# Side-chain changes in an antibody Fv against a rhodanese-like protein

The target is a rhodanese-like domain-containing protein from Cylindrospermopsis: MSNLTAEASELIARLRWGQPALTIVDLRDRPTYNHHRITGAISIPLGNLAERAKSSIHQDRQIYVYGENDMHATQGANILESAGFRNVGIISGGLPAWKTFGGPTEGFKP

The starting Fv, numbered sequentially along each chain: VH: QVQLVQSGAEVKKPGASVKVSCKAFGYTFTSNIMHWVRQAPGQGLEWVGWIDPNSGGTRYAQKFQGRVTMTRDTSISTAYMELSRLRSDDTAVYYCAREPYGNFGRLDSWGQGTMVTVSS VL: DIQMTQSPSSVSASVGDRVTIACQASQYINGNLNWYQQRPGKAPQLLIYAASNLHSGVPSRFSGSGSGTDFTLTINSLQPEDFATYYCQQIYDPPGTFGGGTKLEIK

Co-folded model of the target and the binder:
């Protein structure tokens, strides 16, 4: 209800157009992030999400999260909203959907 | 309620310039992208470009590069489109249209349009 | 630039009919296609985004489908207020090109 859900194709096109910056947060554990992630995503696992986000991200920033699945992403989005972040959404289908639509990735195995 | 109010109709001669304004109401002007789209009489829609009111950054369709300038004044929530070296085929209704924050490419609110007529 | 070809350029139909409008891109555009309705003398209005998602407040008789290069807009059970011109727009790459439009006339 309160969570914005973006189609991966829309966010990928936004990057291609050079629109205003957004922040992508990877909620998966650090080894999984290091191995393969959305280009430019930052690593903030759920355990410290609220604290680390508050210290490093302005609460009016547009944030999209992804995790192991959409349930995990929804958990992260809810945590950020409760912590005062106003513009939080999820990337539907996470990294797999992002790859399916040809979005840029980085890590040891792109 | 989101509303975009544009400046009035203009009649210009070939070679002149025109500057159309678009004043935004009911939303945070600097957090949404403003697009400009034109429509020649009896014709379809043509994308001209966009401006990010926060940074002032712009992107124009290649056919308008060098002739169009998009600007904004954030203190009065107003976007502008200036088209120079006008030709008769620039005769069109010029629309501003808002892309809401987080909704890439979704032009959900449009101005009423500004008729620009270029005739000798 | 990505060219968008709409067909037909016009169509006449009766209230209650099912109407389908096609839009074809000159190259692959994923699902980055939006549909707009323009009533005579009015500014366009957003109907569908990302090929198949209804914009808020749009009646459910409108639907969109397709991906890649071939897209359709379908109006089920045509109503008198649906008399308008319909445009597709690709937003895959700048410039965000529109199709030529399809004028829907009520018989």
């Amino acid at each position: 209800m309160s969570n914005l859900t973006a189609e991966a194709s829309e966010l990928i096109a936004r990057l291609r157009w050079g629109q205003p910056a957004l922040t992508i947060v990877d909620l998966r554990d650090r080894p999984t992030y290091n191995h393969h992630r959305i280009t430019g995503a930052i690593s903030i696992p759920l355990g410290n999400l609220a604290e680390r986000a508050k210290s490093s991200i302005h609460q009016d920033r547009q944030i999209y999260v992804y995790g192991e699945n959409d349930m995990h992403a929804t958990q992260g989005a809810n945590i950020l909203e409760s912590a005062g972040f106003r513009n939080v959404g999820i990337i539907s289908g996470g990294l797999p959907a992002w790859k399916t639509f040809g979005g840029p990735t980085e890590g040891f195995k792109p | 309620q989101v509303q975009l109010v544009q400046s009035g109709a203009e009649v210009k001669k070939p070679g002149a310039s025109v500057k159309v304004s678009c004043k935004a109401f009911g939303y945070t002007f600097t957090s949404n992208i403003m697009h400009w789209v034109r429509q020649a009489p009896g014709q379809g829609l043509e994308w001209v470009g966009w401006i990010d009111p926060n940074s002032g950054g712009t992107r124009y369709a290649q056919k308008f590069q060098g002739r169009v300038t998009m600007t904004r004044d954030t203190s009065i929530s107003t976007a502008y489109m200036e088209l120079s070296r006008l030709r008769s085929d620039d005769t069109a209704v010029y629309y501003c249209a808002r892309e809401p924050y987080g909704n890439f490419g979704r032009l959900d609110s449009w101005g009423q349009g500004t008729m620009v007529t270029v005739s000798s | 630039d990505i060219q968008m070809t709409q067909s037909p350029s016009s169509v006449s139909a009766s209230v209650g009919d099912r109407v389908t409008i096609a839009c074809q891109a000159s190259q692959y555009i994923n699902g980055n296609l939006n549909w707009y309705q323009q009533r005579p003398g009015k500014a366009p209005q957003l109907l569908i985004y990302a090929a198949s998602n209804l914009h808020s407040g749009v009646p459910s008789r409108f639907s969109g489908s397709g991906s890649g290069t071939d897209f359709t807009l379908t109006i089920n059970s045509l109503q008198p207020e649906d008399f308008a011109t319909y445009y597709c727009q690709q937003i895959y790459d700048p410039p965000g090109t529109f199709g030529g439009g399809t004028k829907l006339e009520i018989k």

All structures and effects on binding described here are computed predictions, not laboratory measurements.

Mutant 1. Heavy-chain Arg59→Ser/Tyr101→Ile/Arg106→Lys is predicted to bind more weakly than the starting design, which is kept. In that design, heavy-chain Arg106 forms a salt bridge with target Glu10, Tyr101 hydrogen-bonds to the backbone of target Gln62, and Arg59 only grazes target Arg16 and Trp17. The mutant cannot be placed reliably on the target, so which of these contacts survive, and which change is responsible, remains unknown.

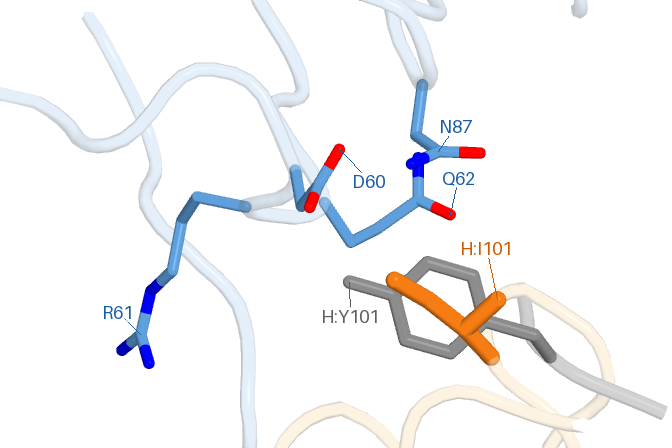
Heavy-chain Tyr101→Ile near target Gln62 and Asn87, with the old side chain in gray, the new one in orange and target residues in blue. Only one of the repeated predictions is pictured each time, with dashes for its possible hydrogen bonds; the text counts only contacts that most of the models share.

Mutant 2. Heavy-chain Tyr101→Ile/Asn103→Arg gives a predicted gain and becomes the best design so far. Within CDR-H3, Ile101 gives up the tyrosine's hydrogen bond but still rests against target Asn87. Arg103 lies against target Leu4, which the shorter asparagine hardly reached. Arginine's long hydrocarbon stem may suit that leucine, although the two changes are not tested separately.

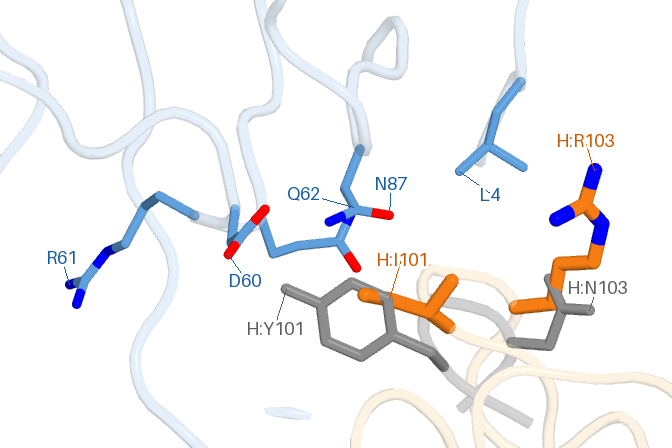
Heavy-chain Tyr101→Ile/Asn103→Arg with target Leu4, Gln62 and Asn87.

Mutant 3. Light-chain Asn32→Phe/Ile91→Tyr brings a large predicted loss and is dropped. Phe32 trades a hydrogen bond to the backbone of target Ser9 for packing along the helix at Ser9, Glu10 and Ala13, while light-chain Tyr91 simply keeps the backbone bond to target Trp17. Heavy-chain Arg106 loses its salt bridge, and Gly102 and Arg103 release target Tyr64 and Leu4. In this setting, the added bulk may unsettle CDR-H3.

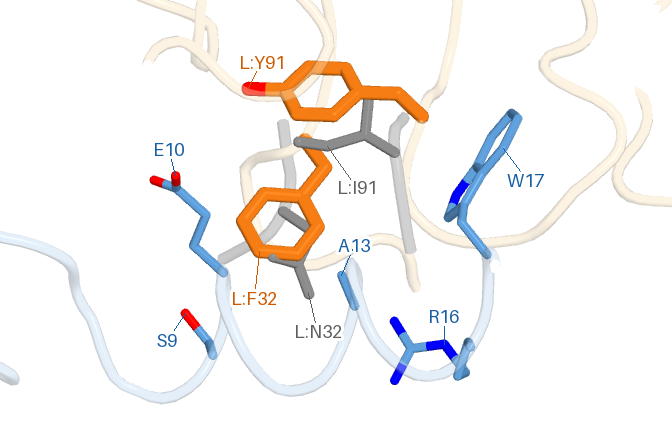
Light-chain Asn32→Phe/Ile91→Tyr beside target Ser9, Glu10, Ala13 and Trp17.

Mutant 4. Heavy-chain Phe104→Ile with light-chain Tyr92→Phe is predicted to be severely damaging. In the best design so far, heavy-chain Phe104 nestles among target Ala13, Arg14, Trp17 and Gln19, and a branched isoleucine may cover that surface less well than a flat ring. Light-chain Tyr92 bonds to target Arg16 through its backbone, which phenylalanine could also do. Suspicion therefore falls on heavy-chain position 104, but no dependable structure confirms it.

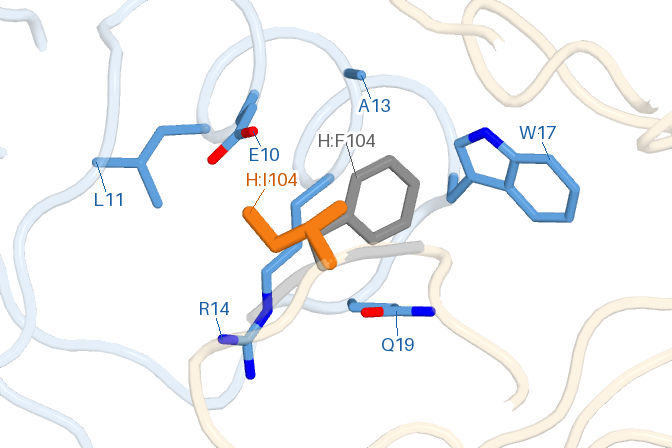
Heavy-chain Phe104→Ile among target Ala13, Arg14, Trp17 and Gln19.

Mutant 5. With light-chain Ile91→Tyr/Asp93→Ser, the Fv is predicted to bind more weakly, and neither change is kept. Tyr91 adds packing and a hydrogen bond to target Glu10, but neutral Ser93 can only lean on target Arg16, where aspartate made a salt bridge. Heavy-chain hydrogen bonds to target Gln19 and Tyr64 also disappear. These losses seem to outweigh what the tyrosine adds.

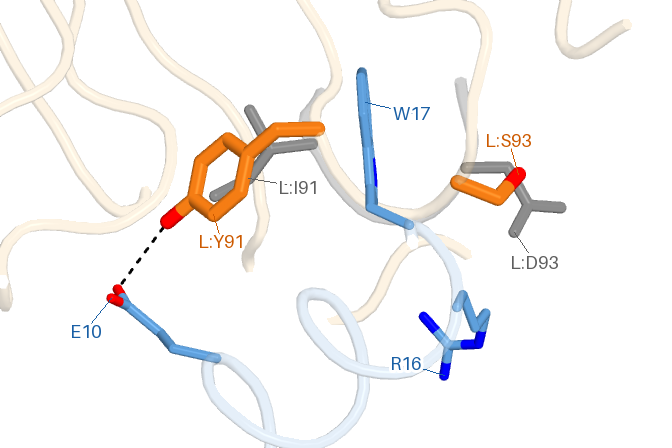
Light-chain Ile91→Tyr/Asp93→Ser with target Glu10, Arg16 and Trp17.

Mutant 6. Heavy-chain Phe104→Asp with light-chain Asn32→Gln/Pro94→Met produces a large predicted loss. Beforehand, heavy-chain Phe104 and light-chain Pro94 both touch target Trp17, and light-chain Asn32 bonds to the backbone of target Ser9. Putting a small, charged aspartate in place of a well-packed ring is plausibly costly. The mutant's position on the target is uncertain, however, and the other changes may contribute.

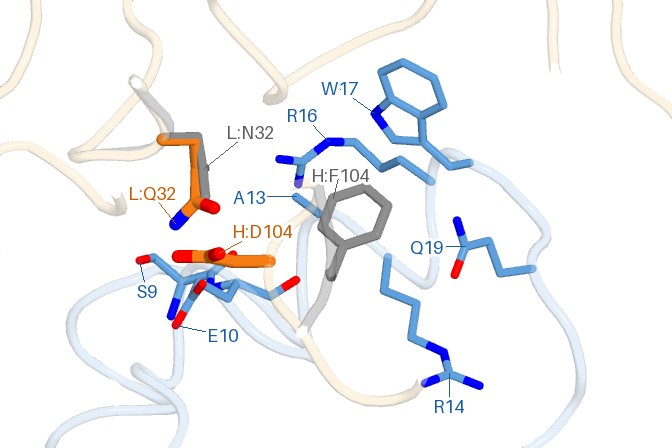
Heavy-chain Phe104→Asp and light-chain Asn32→Gln, overlaid on the earlier design's pose, near target Ser9, Ala13 and Trp17.

Mutant 7. Heavy-chain Gly102→Phe with light-chain Ile91→Tyr is predicted to be advantageous, and both changes carry forward. Glycine offered only backbone hydrogen bonds, to target Gln62 and Tyr64. The phenylalanine instead spreads over a largely strand-built patch of target Leu4, Gln62, Ile63, Tyr64, Asn87, Val88 and Gly89. Light-chain Tyr91 adds packing against target Glu10 and Ala13. Since that tyrosine also appears in mutants 3 and 5, the phenylalanine is the likelier source of the gain, though it is not tested alone.

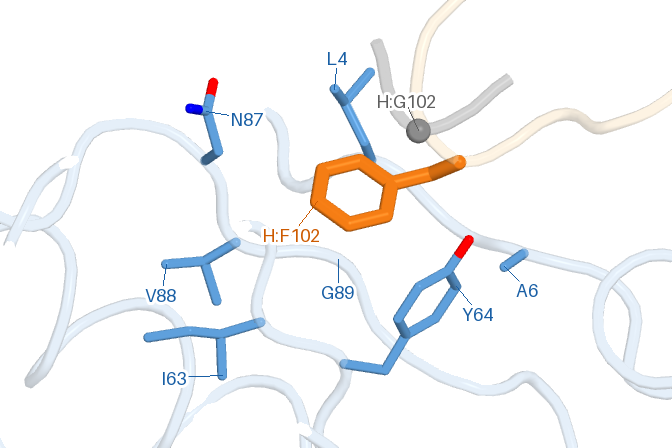
Heavy-chain Gly102→Phe with target Leu4, Ile63, Tyr64, Asn87, Val88 and Gly89.

Mutant 8. Heavy-chain Ser31→Gln/Ile101→His/Phe104→Arg is predicted to bind far more weakly than the best design so far. Ser31 had only brushed target Gln62 and Asn87, whereas heavy-chain Ile101 sat against both. Arginine at heavy-chain position 104 removes the ring and would bring a positive charge close to target Arg14. Repulsion is a reasonable guess, but no trustworthy arrangement of the complex emerges.

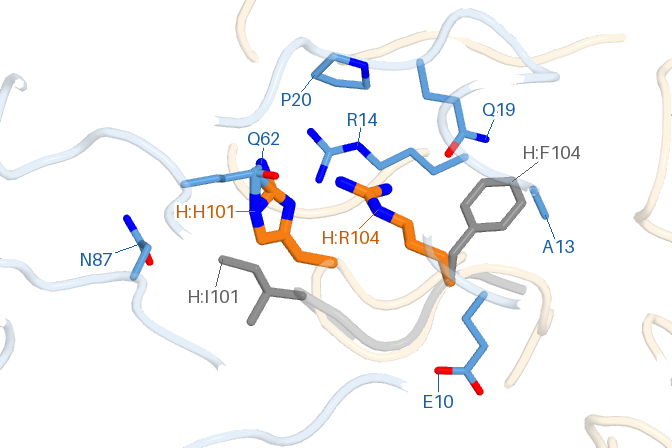
Heavy-chain Ile101→His/Phe104→Arg near target Ala13, Arg14, Gln62 and Asn87.

Mutant 9. Heavy-chain Trp50→Asp/Phe104→His is predicted to be tolerated, with no clear advantage, so it is not adopted. His104 retains the phenylalanine's contacts with target Glu10, Ala13, Arg14 and Trp17, supporting the idea that a flat ring is what fits here. Heavy-chain Asp50 gives up most of the tryptophan's contact with target Trp17 and Gln19, which suggests that this packing is dispensable, at least alongside the histidine.

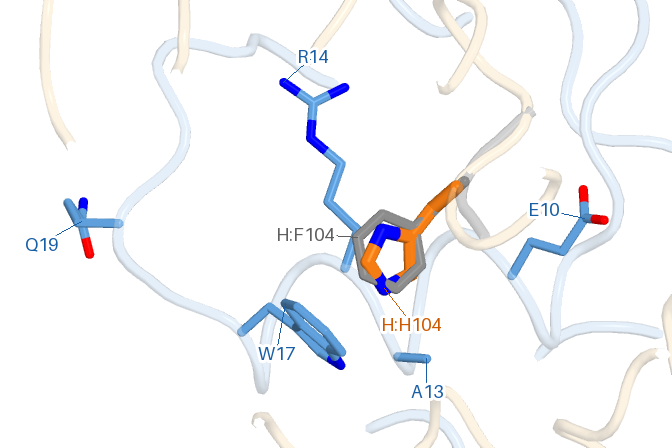
Heavy-chain Phe104→His among target Glu10, Ala13, Arg14 and Trp17.

Mutant 10. For heavy-chain Gly105→Ile with light-chain Gly31→Ala, the result is a large predicted loss. Neither glycine held a lasting contact, and the alanine finds none. Ile105 reaches target Arg14 and Trp17, but neighboring heavy-chain Phe104 comes away from target Ala13 and Trp17, and light-chain Asn30 loses its bond to the backbone of target Phe101. Either new side chain may be disturbing its loop in this combination.

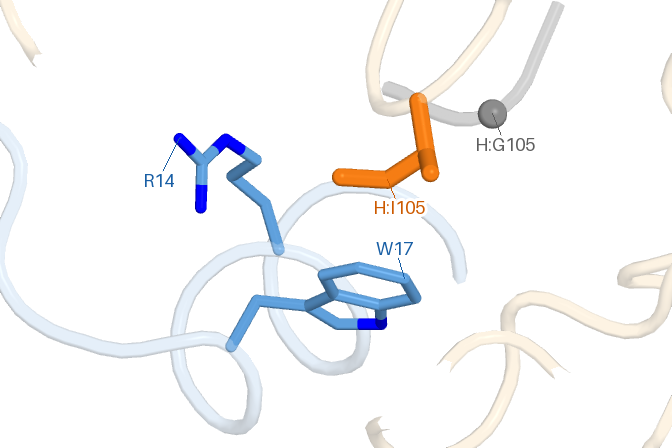
Heavy-chain Gly105→Ile beside target Arg14 and Trp17.

Mutant 11. Heavy-chain Phe102→Ile with light-chain Asp93→Ser is predicted to be strongly damaging. Ile102 recovers a backbone bond to target Tyr64, but its packing shrinks to target Leu4 and Asn87. Light-chain Ser93 again forfeits the salt bridge to target Arg16. Both the reduced coverage of the strands and the missing charge pair probably matter.

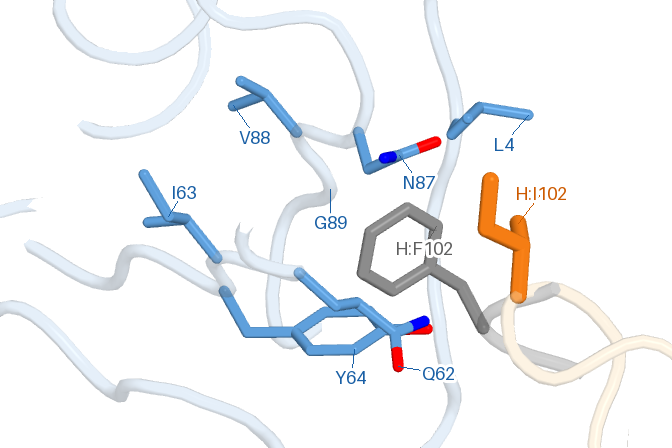
Heavy-chain Phe102→Ile with target Leu4, Tyr64 and Asn87.

Mutant 12. Heavy-chain Glu99→Ala/Gly105→Ile with light-chain Asn32→Phe is predicted to bind more tightly and becomes the best design so far. Phe32 exchanges a hydrogen bond for packing against target Ser9, Ile12, Ala13 and Phe101, a mostly nonpolar surface. Heavy-chain Ile105 meets target Trp17, this time without pulling Phe104 off it, and Arg103 gains target Ala6 and Glu10. Both bulky changes appeared earlier in losing mutants, so context evidently matters. Heavy-chain position 99 has no stable target contact before or after, but the smaller alanine may make room within the loop.

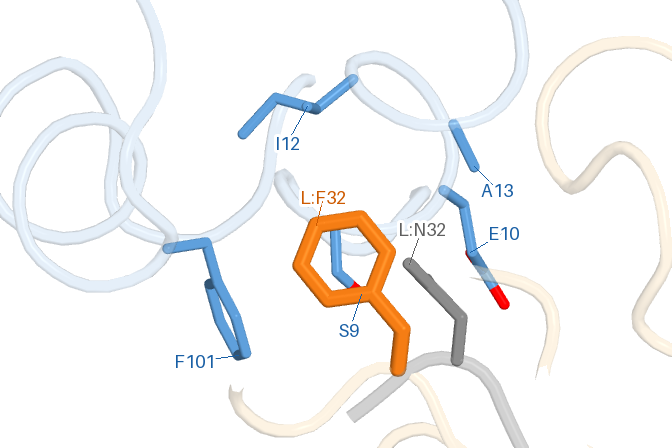
Light-chain Asn32→Phe with target Ser9, Ile12, Ala13 and Phe101.

Mutant 13. Light-chain Phe32→Leu/Tyr49→His leads to a large predicted loss and is discarded. Leu32 touches target Ser9 and Glu10 but misses Ile12, Ala13 and Phe101, suggesting that a nonpolar side chain also needs the ring's reach. In the light-chain framework, His49 loses the tyrosine's contact with target Glu7, which may add to the cost.

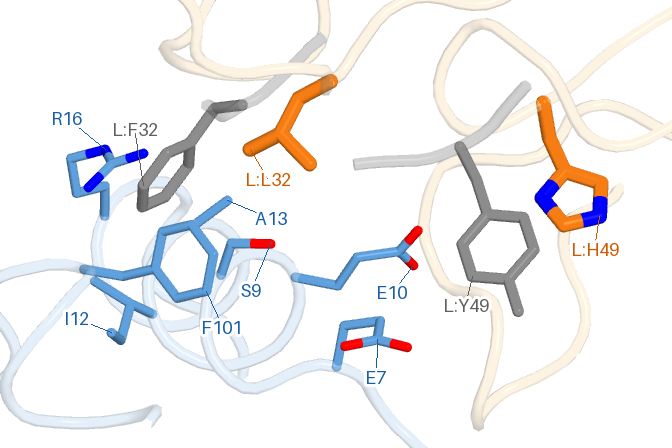
Light-chain Phe32→Leu/Tyr49→His near target Glu7, Ser9, Ile12 and Phe101.

Mutant 14. Heavy-chain Arg103→Lys with light-chain Tyr91→Gly is predicted to bind much more weakly. By now the arginine lies along target Leu4, Ala6 and Glu10 and bonds to the backbone of Thr5, while the tyrosine covers target Ser9, Glu10 and Ala13 and bonds to Ser9. Glycine removes that side chain entirely, and lysine lacks arginine's broad hydrogen-bonding head. Either could hurt, and the modelled complex is too uncertain to tell which.

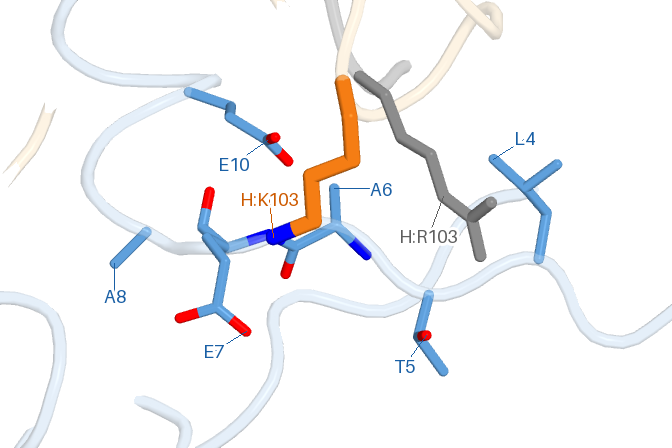
Heavy-chain Arg103→Lys, overlaid on the earlier design's pose, beside target Leu4, Thr5, Ala6 and Glu10.

Mutant 15. Heavy-chain Ile101→Phe/Arg103→Leu with light-chain Asp93→Asn is predicted to be very damaging. Heavy-chain position 101 shifts from target Gln62 to Leu4 and Asn87. Heavy-chain Leu103 preserves the arginine's packing but not its bond to target Thr5, and light-chain Asn93, similar to aspartate in shape but uncharged, scarcely meets target Arg16. With so much packing intact, the lost polar interactions are a likely cause.

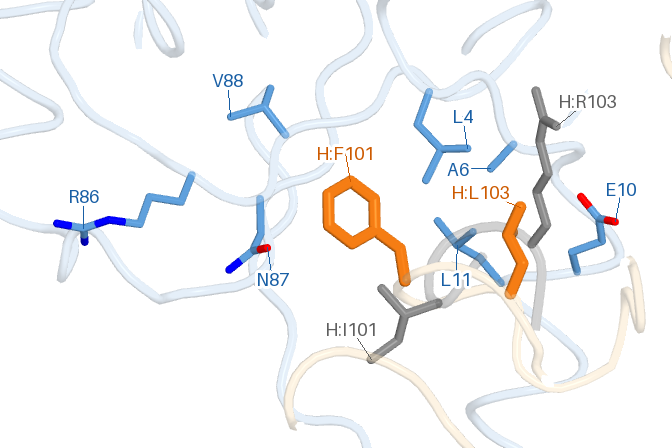
Heavy-chain Ile101→Phe/Arg103→Leu with target Leu4, Ala6, Glu10 and Asn87.

Mutant 16. Heavy-chain Ile101→Val with light-chain Pro94→Ala leaves predicted binding about unchanged and is not carried forward. Valine still touches target Gln62, and alanine still touches target Trp17. Smaller nonpolar side chains appear sufficient for both contacts.

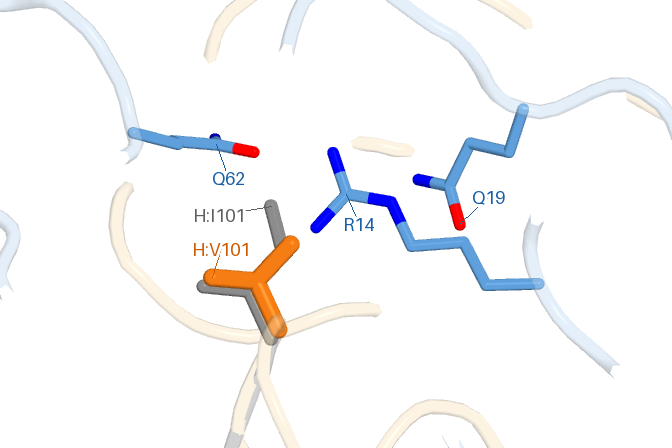
Heavy-chain Ile101→Val near target Arg14, Gln19 and Gln62.

The best design overall is mutant 12, predicted to bind far more tightly than the start, with a confidently modelled interface. It carries heavy-chain Glu99→Ala/Tyr101→Ile/Gly102→Phe/Asn103→Arg/Gly105→Ile and light-chain Asn32→Phe/Ile91→Tyr.

Its sequence: VH: QVQLVQSGAEVKKPGASVKVSCKAFGYTFTSNIMHWVRQAPGQGLEWVGWIDPNSGGTRYAQKFQGRVTMTRDTSISTAYMELSRLRSDDTAVYYCARAPIFRFIRLDSWGQGTMVTVSS VL: DIQMTQSPSSVSASVGDRVTIACQASQYINGFLNWYQQRPGKAPQLLIYAASNLHSGVPSRFSGSGSGTDFTLTINSLQPEDFATYYCQQYYDPPGTFGGGTKLEIK

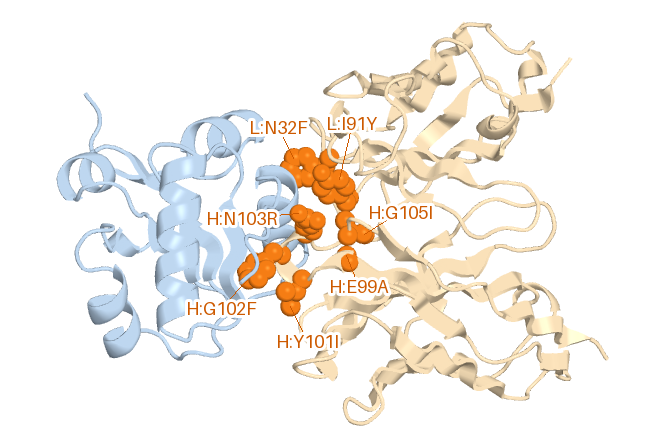
The whole final complex, with the target in pale blue, the binder in pale orange and side chains that differ from the start as orange spheres.

Against this target, the predictions favor aromatic rings on both the strands and the helix. Heavy-chain Phe102 covers the strand patch around target Tyr64 and Asn87. Heavy-chain position 104 takes phenylalanine or histidine against target Ala13, Arg14 and Trp17, while light-chain Phe32 and Tyr91 cover the helix around target Ser9 and Ala13. Target Trp17 is further enclosed by heavy-chain Trp47, Trp50 and Ile105 and light-chain Pro94.

Around this packing, the predictions favor matched polar partners: light-chain Asp93 for target Arg16, heavy-chain Arg106 for target Glu10, and heavy-chain Arg103 for the backbone of target Thr5. Heavy-chain positions 50 and 101 and light-chain position 94 allow some latitude.

They disfavor designs that neutralize light-chain Asp93 or put non-aromatic side chains at heavy-chain 102 and 104 or back at light-chain 32 and 91, although each such change comes in the company of others. Added bulk at light-chain 32 and 91 and heavy-chain 105 is favored only in combinations that leave the main CDR-H3 contacts in place.